Mutating a minibinder against a Bacteroidota sigma-70 factor

A positively charged arginine near the end of the target's chain sat against a cluster of aspartates on the starting binder. That target was a Bacteroidota RNA polymerase sigma-70 factor, or possibly one domain of it, and the binder was a 67-residue, three-helix protein. All structures and outcomes here were computed, not measured, with changes in binding read from how a prediction model rated each interface.

Target sequence: MSTFEEILAGCLKQDNKSKEMIYKSFYGYLIAVILRYVRERADAEELVNDSFIKIFKNIHTFRHPQDPEQLQNAFRAWSSRISSRTAIDFLRSKKVYLNIDDISEDQHRATSESAIAQLNAQDILKLLNALPDTHRIIFNMYEIEGFSHDEIAKTLDIPVSSSRVYLTRAKNKLRELYSIPTN

Starting binder: MIDEISESLLEEGMRLLDEAKAASDDDDDGDDRRISLIMRAIDPIAAIEEFGDDELLEEFKKELRAL

Backbone model:
């Protein structure tokens, strides 16, 4: 059984078996990262493959942590940033998504009180998907990826004040959906 | 291998949920932090679901329901 460190070393040598193991092992993680930004699964599947191309091309830039027990976490963080960037670049090329922030009040999947009592990954993702697209993207960029409001405004070509308003609305909506009592 | 990677993902997800349990619930800032931590846990859960490891997924769901 190859250790994770040995598998990464194989990727540096461009060994196809090592690359296949990384692809299979991290596909689910990285597509989940991308799906926080890109709603259409077909687009996300293309983008995750683009991300792996970038990961393997740039694997030599990955810095191993001093604590070997943190190696997988460090790799997940590093590869997640590449995948997030890939998704954000895609969204930037599709500015039409960012100019439409009128979301009809078609009741947003009407996630009732009972849905919160039995959470799984798809239920949590449904809470994010209940947000309007721009609100969801800004929540991910600010709260999860750590972009500043200035960076978000620049990346998405919106006013800084809009970034603040959308984040506040996103947080309020998520708080309502998550905190509703299930009695 | 995949088992080791799945265990590492579960540990990261559990760590995020433990931090969410520790977040203050007396004000909006604590609620926002708890929600953010839970939303970040989506990545480990989704990866475990993609691998089809139902035992690890149920263990993670048990801890999530305790919140």
């Amino acid at each position: 059984m190859s250790t994770f460190e040995e598998i990464l070393a194989g990727c540096l040598k461009q060994d196809n078996k090592s690359k296949e193991m990384i692809y299979k092992s991290f596909y689910g993680y990285l597509i989940a990262v991308i799906l926080r930004y890109v709603r259409e699964r077909a687009d996300a599947e293309e983008l995750v493959n683009d991300s792996f191309i970038k990961i393997f091309k740039n694997i030599h830039t990955f810095r191993h942590p001093q604590d070997p027990e943190q190696l997988q976490n460090a790799f997940r963080a590093w590869s997640s940033r590449i995948s997030s960037r890939t998704a954000i670049d895609f969204l930037r090329s599709k500015k039409v998504y960012l100019n439409i922030d009128d979301i009809s009040e078609d009741q947003h999947r009407a996630t009732s009180e009972s849905a919160i009592a039995q959470l799984n990954a798809q239920d949590i993702l449904k809470l994010l998907n209940a947000l309007p697209d721009t609100h969801r993207i800004i929540f991910n960029m600010y709260e999860i990826e750590g972009f500043s409001h200035d960076e978000i405004a620049k990346t998405l070509d919106i006013p800084v004040s809009s970034s603040r308003v959308y984040l506040t609305r996103a947080k309020n909506k998520l708080r309502e959906l998550y905190s509703i009592p299930t009695n | 291998m995949i088992d080791e990677i799945s265990e590492s993902l579960l540990e990261e997800g559990m760590r995020l949920l433990d931090e969410a349990k520790a977040a203050s619930d007396d004000d909006d800032d604590g609620d926002d932090r708890r929600i953010s931590l839970i939303m970040r846990a989506i990545d480990p859960i989704a990866a475990i679901e993609e691998f089809g490891d139902d035992e690890l997924l149920e263990e993670f769901k048990k801890e999530l329901r305790a919140l």

At the start, the binder's first helix lay against target S25, Y29 and R76. Its second helix ran from that arginine, R175, past a hydrophobic patch around target I124 and on to Y29, while its third touched target L119 and N120. Each variant was made from the best design so far, called the parent, and compared with it. All mutations are in the binder.

1. L9->I, M39->Q, D43->W and F51->V together made binding less likely, by the model. In the parent, binder L9 rested on target Y29 and R76, M39 on the hydrophobic patch, and F51 on S25, while D43 formed a salt bridge with target R36. Tryptophan cannot supply that charge, and glutamine is a polar substitute for methionine. Either might have hurt, but the variant had no reliable pose and no single mutation could be blamed.

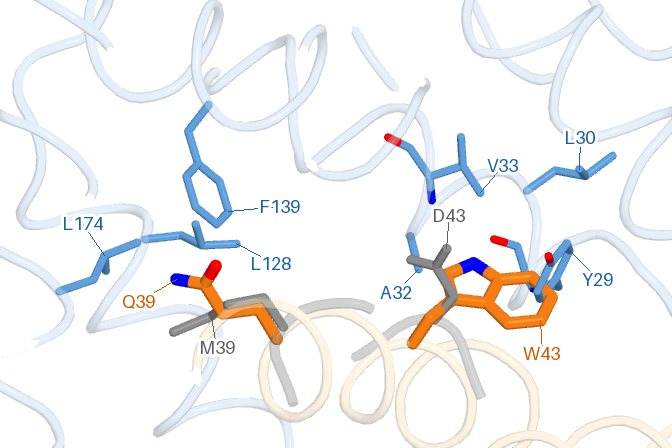
D43->W and M39->Q laid onto the parent's pose near target Y29, V33, L128 and F139, with old side chains in gray, new ones in orange and target residues in blue. Only one of the repeated predictions is pictured each time, with dashes for its possible hydrogen bonds; the description keeps to bonds found in a majority of the models.

2. M39->T left the modelled interaction about the same. Methionine had reached target I124, L127, L128 and F139. The shorter threonine kept L128 and F139 and picked up I144, while binder A47 gained contact with target G28. The gains may have offset the losses, suggesting that a long side chain was not essential here. The parent was kept.

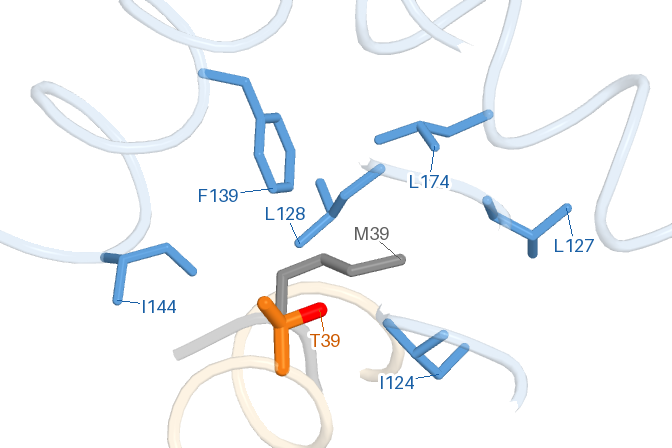
M39->T beside target I124, L127, L128, F139 and I144.

3. The combination of L9->K, M39->F and E50->D was inferior by the score. Lysine put a positive charge where leucine had touched target R76, and phenylalanine brought a rigid ring to the hydrophobic patch. Aspartate shortened the side chain that had formed a salt bridge with target R41. Repulsion, crowding and lost reach were all plausible, but the model could not place the variant with confidence.

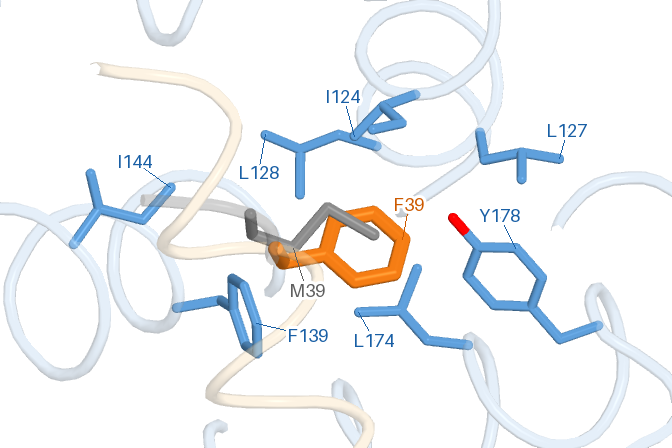
M39->F among target I124, L127, L128, F139 and L174.

4. With E12->G, D28->A and L64->Q, the modelled interaction got weaker. Binder E12 had only grazed target N73 and R76, whereas D28 lay against R175 and L64 against L119. The mutations removed acids near arginines, made a hydrophobic contact polar, and put flexible glycine into a helix. No dependable pose emerged to show which mattered.

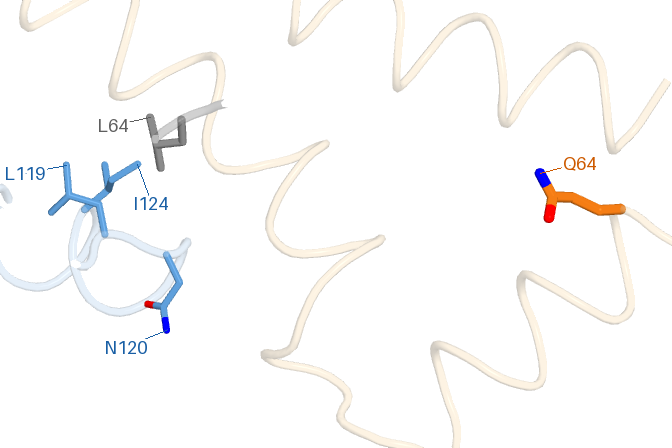
L64->Q laid onto the parent's pose near target L119, N120 and I124.

5. I42->S was expected to enhance affinity. Isoleucine had leaned on target I124, and serine touched L125 instead. Elsewhere, binder E50 gained contact with target I31, and D43 lost its contact with V33. Shrinking a hydrophobic side chain often costs binding, but here the smaller residue may have let the second helix settle more comfortably. This variant became the parent.

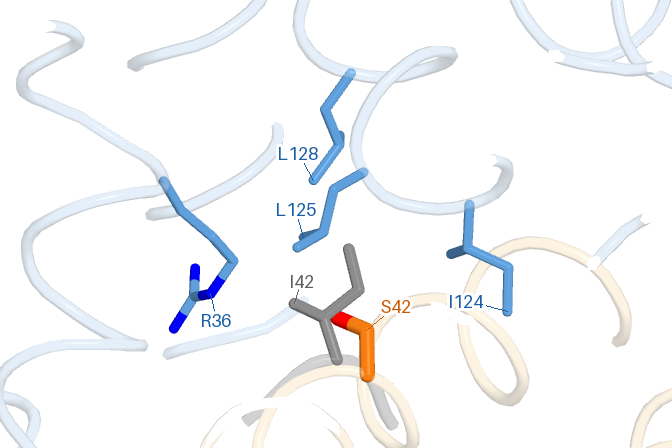
I42->S with target R36, I124, L125 and L128.

6. L9->V made the binder far less likely to bind, by the model. Leucine had packed against target Y29 and R76, and with valine there was no trustworthy pose. Valine is also hydrophobic, but it is shorter, branches next to the backbone and is less suited to a helix. Leucine's reach and shape therefore seemed to matter, which was consistent with the earlier variants carrying isoleucine or lysine here.

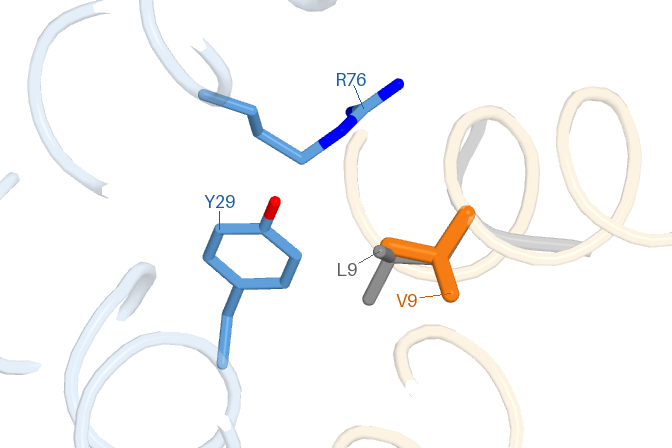
L9->V next to target Y29 and R76.

7. D26->Q, D31->L and I38->Q were together superior by the score. Binder position 26, in a loop, made no lasting target contact before or after. L31 kept the aspartate's contact with target R175 and added Y178. Q38 preserved the isoleucine's packing on target I124 and Y178 and also formed a hydrogen bond with Y178, while binder A47 gained contact with target G28. Tyrosine offers both a ring to pack against and a hydroxyl to bond with, so these changes plausibly suited it, although none was tested alone. All three were carried forward.

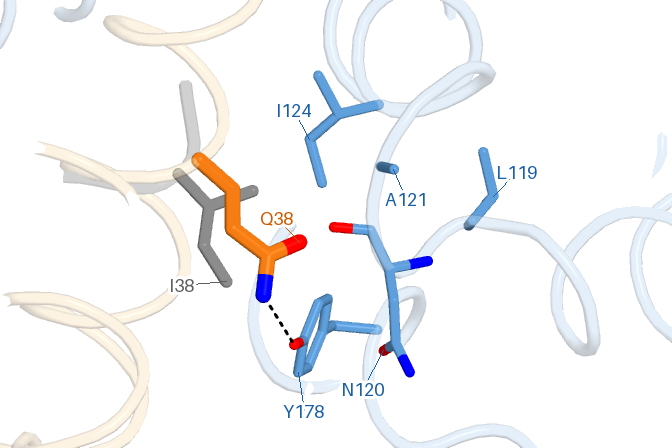
I38->Q near target A121, I124 and Y178.

8. I5->V strengthened the modelled interaction. Valine touched target S25 and F26 just as isoleucine had, and one turn along the helix, binder S8 gained contact with target Q72. Removing a single carbon may have let the first helix sit a little more snugly, though the contacts at position 5 did not themselves explain the gain. The valine joined the parent.

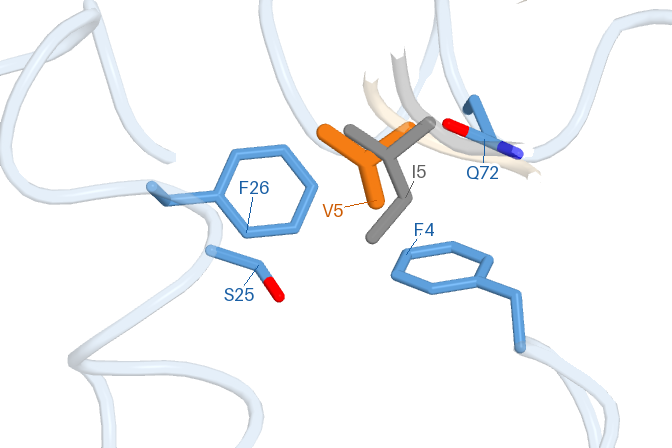
I5->V among target F4, S25, F26 and Q72.

9. D43->E was expected to reduce affinity. Both acids formed a salt bridge with target R36, and both lay near the like charge of target E145. Only aspartate, however, also packed against target Y29. Since the charge was unchanged, the extra length of glutamate probably fitted this spot less well, and D43 stayed.

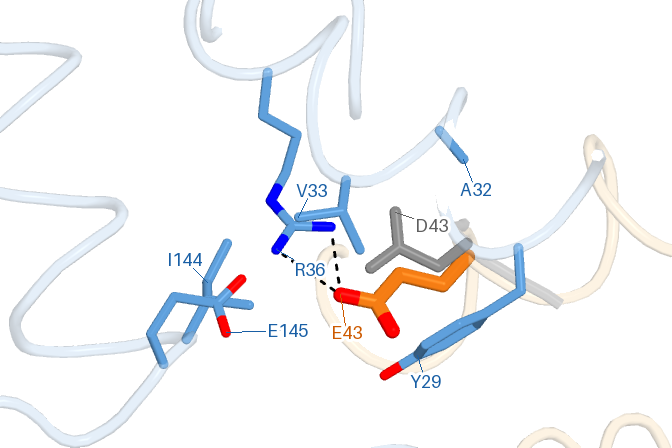
D43->E with target Y29, R36 and E145.

10. A variant carrying M39->T, E50->H, F51->L and L56->P was more likely to bind, by the model. T39 touched only target I144, where methionine had reached I124, L128, F139 and L174. H50 kept target G28 and added Y27, giving up the glutamate's contact with I31 and salt bridge with R41. L51 skimmed target K24 and S25 as phenylalanine had, and position 56 had no consistent contact in either form. Binder E4 also gained packing on target F4.

The histidine ring may have suited the neighboring tyrosine, and proline may have altered the third helix, but the credit could not be divided. M39->T alone had been neutral in an earlier parent. All four mutations were kept.

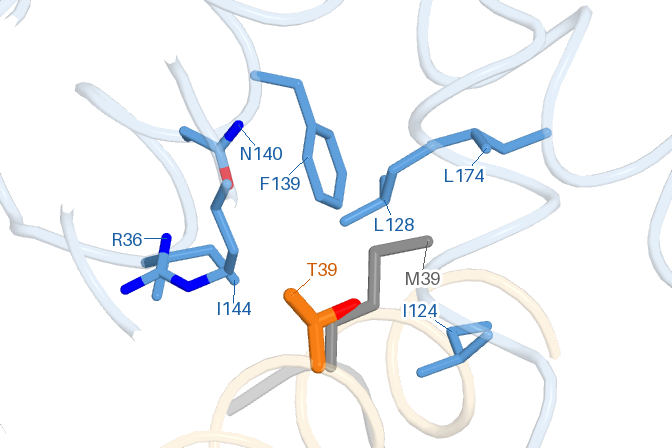
M39->T with target I124, L128, F139, I144 and L174.

11. V5->Q, I35->E, Q38->W and L64->Q made the modelled interaction much weaker. Binder I35 had nestled among target I124, L174, R175 and Y178, a largely nonpolar setting where a charged glutamate could be costly. Tryptophan at 38 replaced the glutamine bonded to Y178 with a bulky ring. The new glutamines displaced hydrophobic residues that had touched target S25 and F26 (V5) and A121 (L64). With no credible pose, these remained possible causes only.

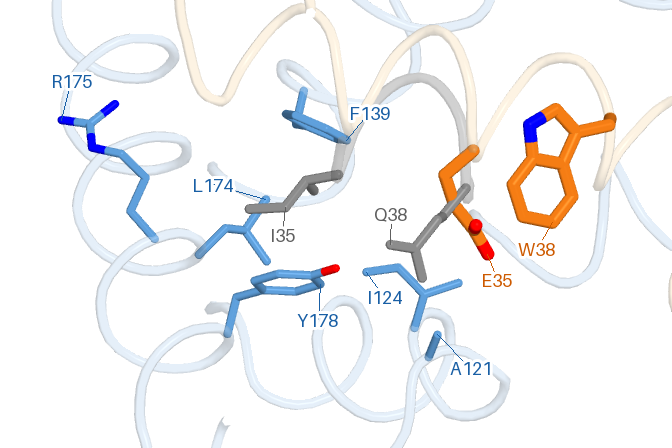
I35->E and Q38->W laid onto the parent's pose near target I124, L174, R175 and Y178.

12. M1->G, E4->N and L64->M were together far inferior by the score. Binder M1 had packed against target F4, I7 and M21, whereas glycine just brushed S2. Binder E4 had packed on target F4 and bonded to its backbone, and its own backbone had bonded to Q72, but asparagine only grazed Q72. M64 lost the leucine's contact with target A121.

Binder S8 and L9 also lost their packing on target Q72 and Y29, respectively. Binder D54 gained a salt bridge with target K24, P56 reached Y23, L57 reached E20, and D43 no longer lay close to E145. These gains apparently could not make up for a loosened first helix, and the parent stood.

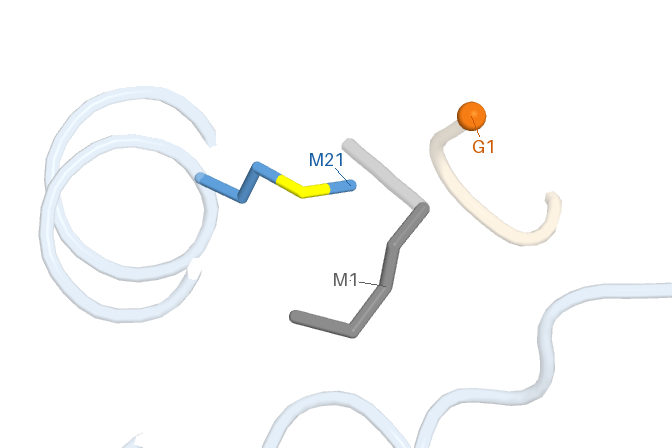
M1->G near target M21, with the parent laid onto the variant's pose.

13. M1->L was expected to reduce affinity sharply. Leucine held on to target M21 but lost F4 and I7, and the binder's pose shifted. Binder E4 lost its packing on target F4 and its backbone hydrogen bond to Q72, and H50 came away from target Y27. Together with the glycine variant, this suggested that methionine's long, flexible side chain helped anchor the binder's N-terminus in a way that hydrophobicity alone could not.

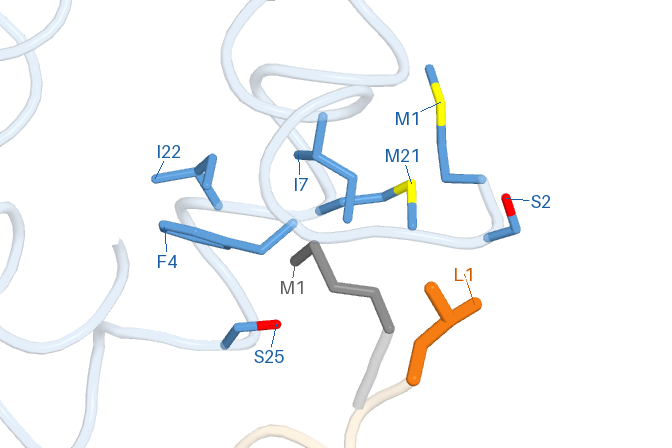
M1->L beside target F4, I7 and M21.

14. With I35->F, S42->E, D43->S and A46->G, binding became much less likely, by the model. Phenylalanine added bulk where I35 had met target I124, L174, R175 and Y178, and glutamate put a long, charged side chain where S42 had touched L125. Serine removed the charge that paired D43 with target R36. Binder A46 had only light contact with target G28 and A32, but glycine could have loosened the helix. The pose was too uncertain to separate these effects.

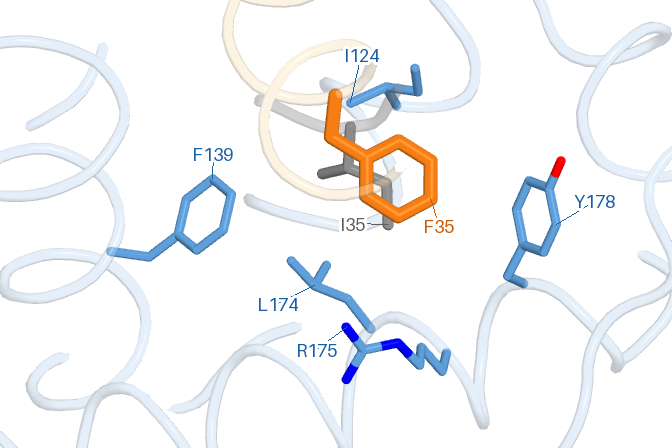
I35->F among target I124, F139, L174, R175 and Y178.

15. S8->N was about level with the parent by the score. Like serine, asparagine packed on target Q72 and formed a hydrogen bond with R76. Either small polar side chain seemed able to do this job, and serine was retained.

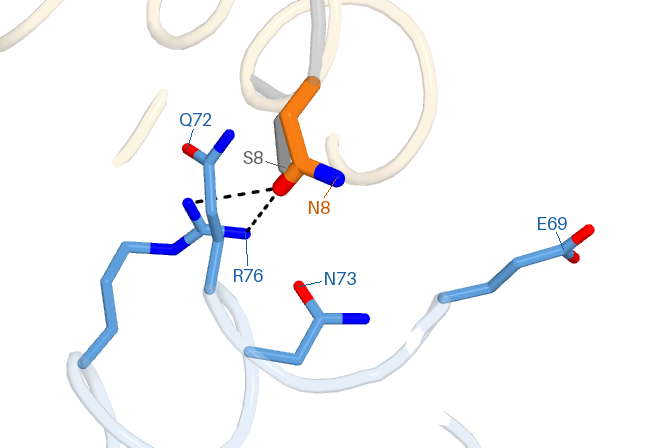
S8->N near target Q72 and R76.

16. E12->D was expected to leave affinity essentially unchanged. Glutamate had made only glancing contact with target N73 and R76, while aspartate formed a salt bridge with R76. The new pairing brought no clear predicted benefit, perhaps because salt bridges exposed to water often contribute little. The mutation was not adopted.

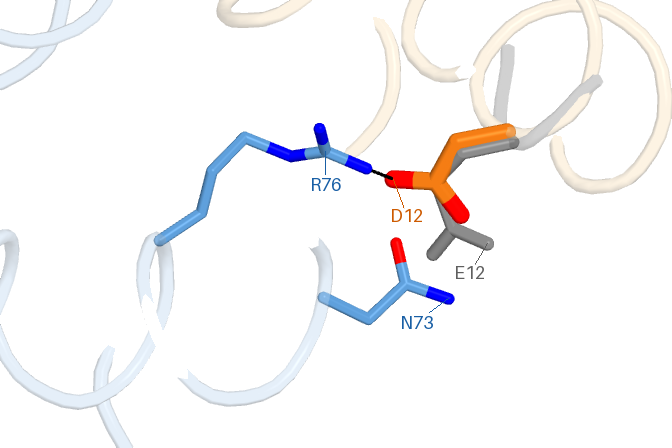
E12->D beside target N73 and R76.

17. D28->L, S36->T and A47->S greatly weakened the modelled interaction. Leucine still touched target R175 but could not keep the aspartate's salt bridge. T36 lightly brushed target F139 as well as E143 and I144, and S47 added target G28 to the alanine's contact with Y29. Binder R40 gained a hydrogen bond to the backbone of target E143. However, binder L31 lost contact with R175, and E4 lost its packing on target F4 and its backbone bond to Q72. The missing charge at 28 was a plausible cause, as an earlier losing variant had also removed it, but it was never removed alone.

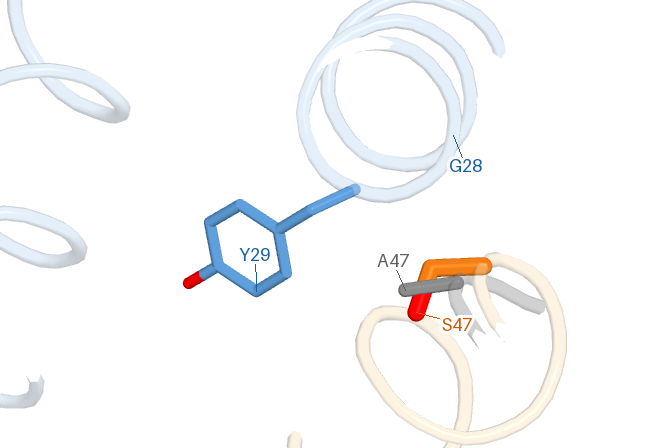
A47->S next to target G28 and Y29.

The best design overall was variant 10, which had a confidently predicted interface and was far superior to the start by the score. It carried I5->V, D26->Q, D31->L, I38->Q, M39->T, I42->S, E50->H, F51->L and L56->P.

Final binder: MIDEVSESLLEEGMRLLDEAKAASDQDDDGLDRRISLQTRASDPIAAIEHLGDDEPLEEFKKELRAL

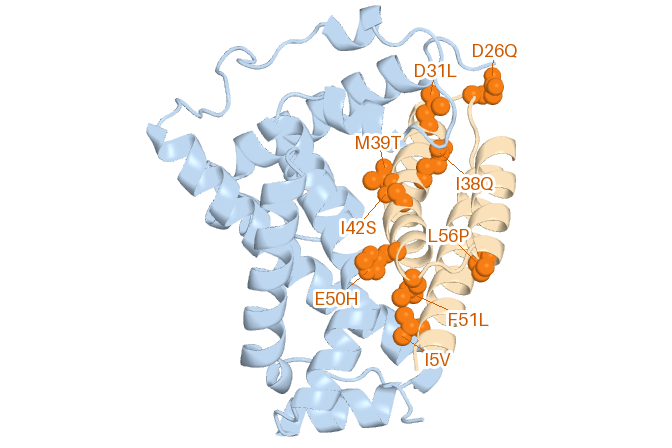
The whole final complex, with the target in pale blue, the binder in pale orange and the side chains that differ from the start as orange spheres.

At the binder's N-terminal end, the predictions favored methionine at 1 against target F4, I7 and M21, a compact valine at 5 against S25 and F26, and leucine at 9 against Y29 and R76. Position 8 accepted serine or asparagine as a hydrogen-bond partner for target R76. Along the second helix, they favored a small residue at 42 beside target L125 and aspartate at 43 to pair with R36. Position 39 tolerated methionine or threonine.

Other preferences were less certain because those residues changed in groups or not at all. The best design had E4 bonded to the backbone of target F4, acids at 28 and 32 paired with R175, L31, I35 and Q38 gathered around Y178, and H50 against Y27.

The clearest things to avoid, by the model, were leucine at 1, valine at 9 and glutamate at 43, each a seemingly conservative swap. Charge or extra bulk at 35 and loss of the acid at 28 were also suspect. On this target, the predictions favored side chains of the right length and shape over merely similar chemistry.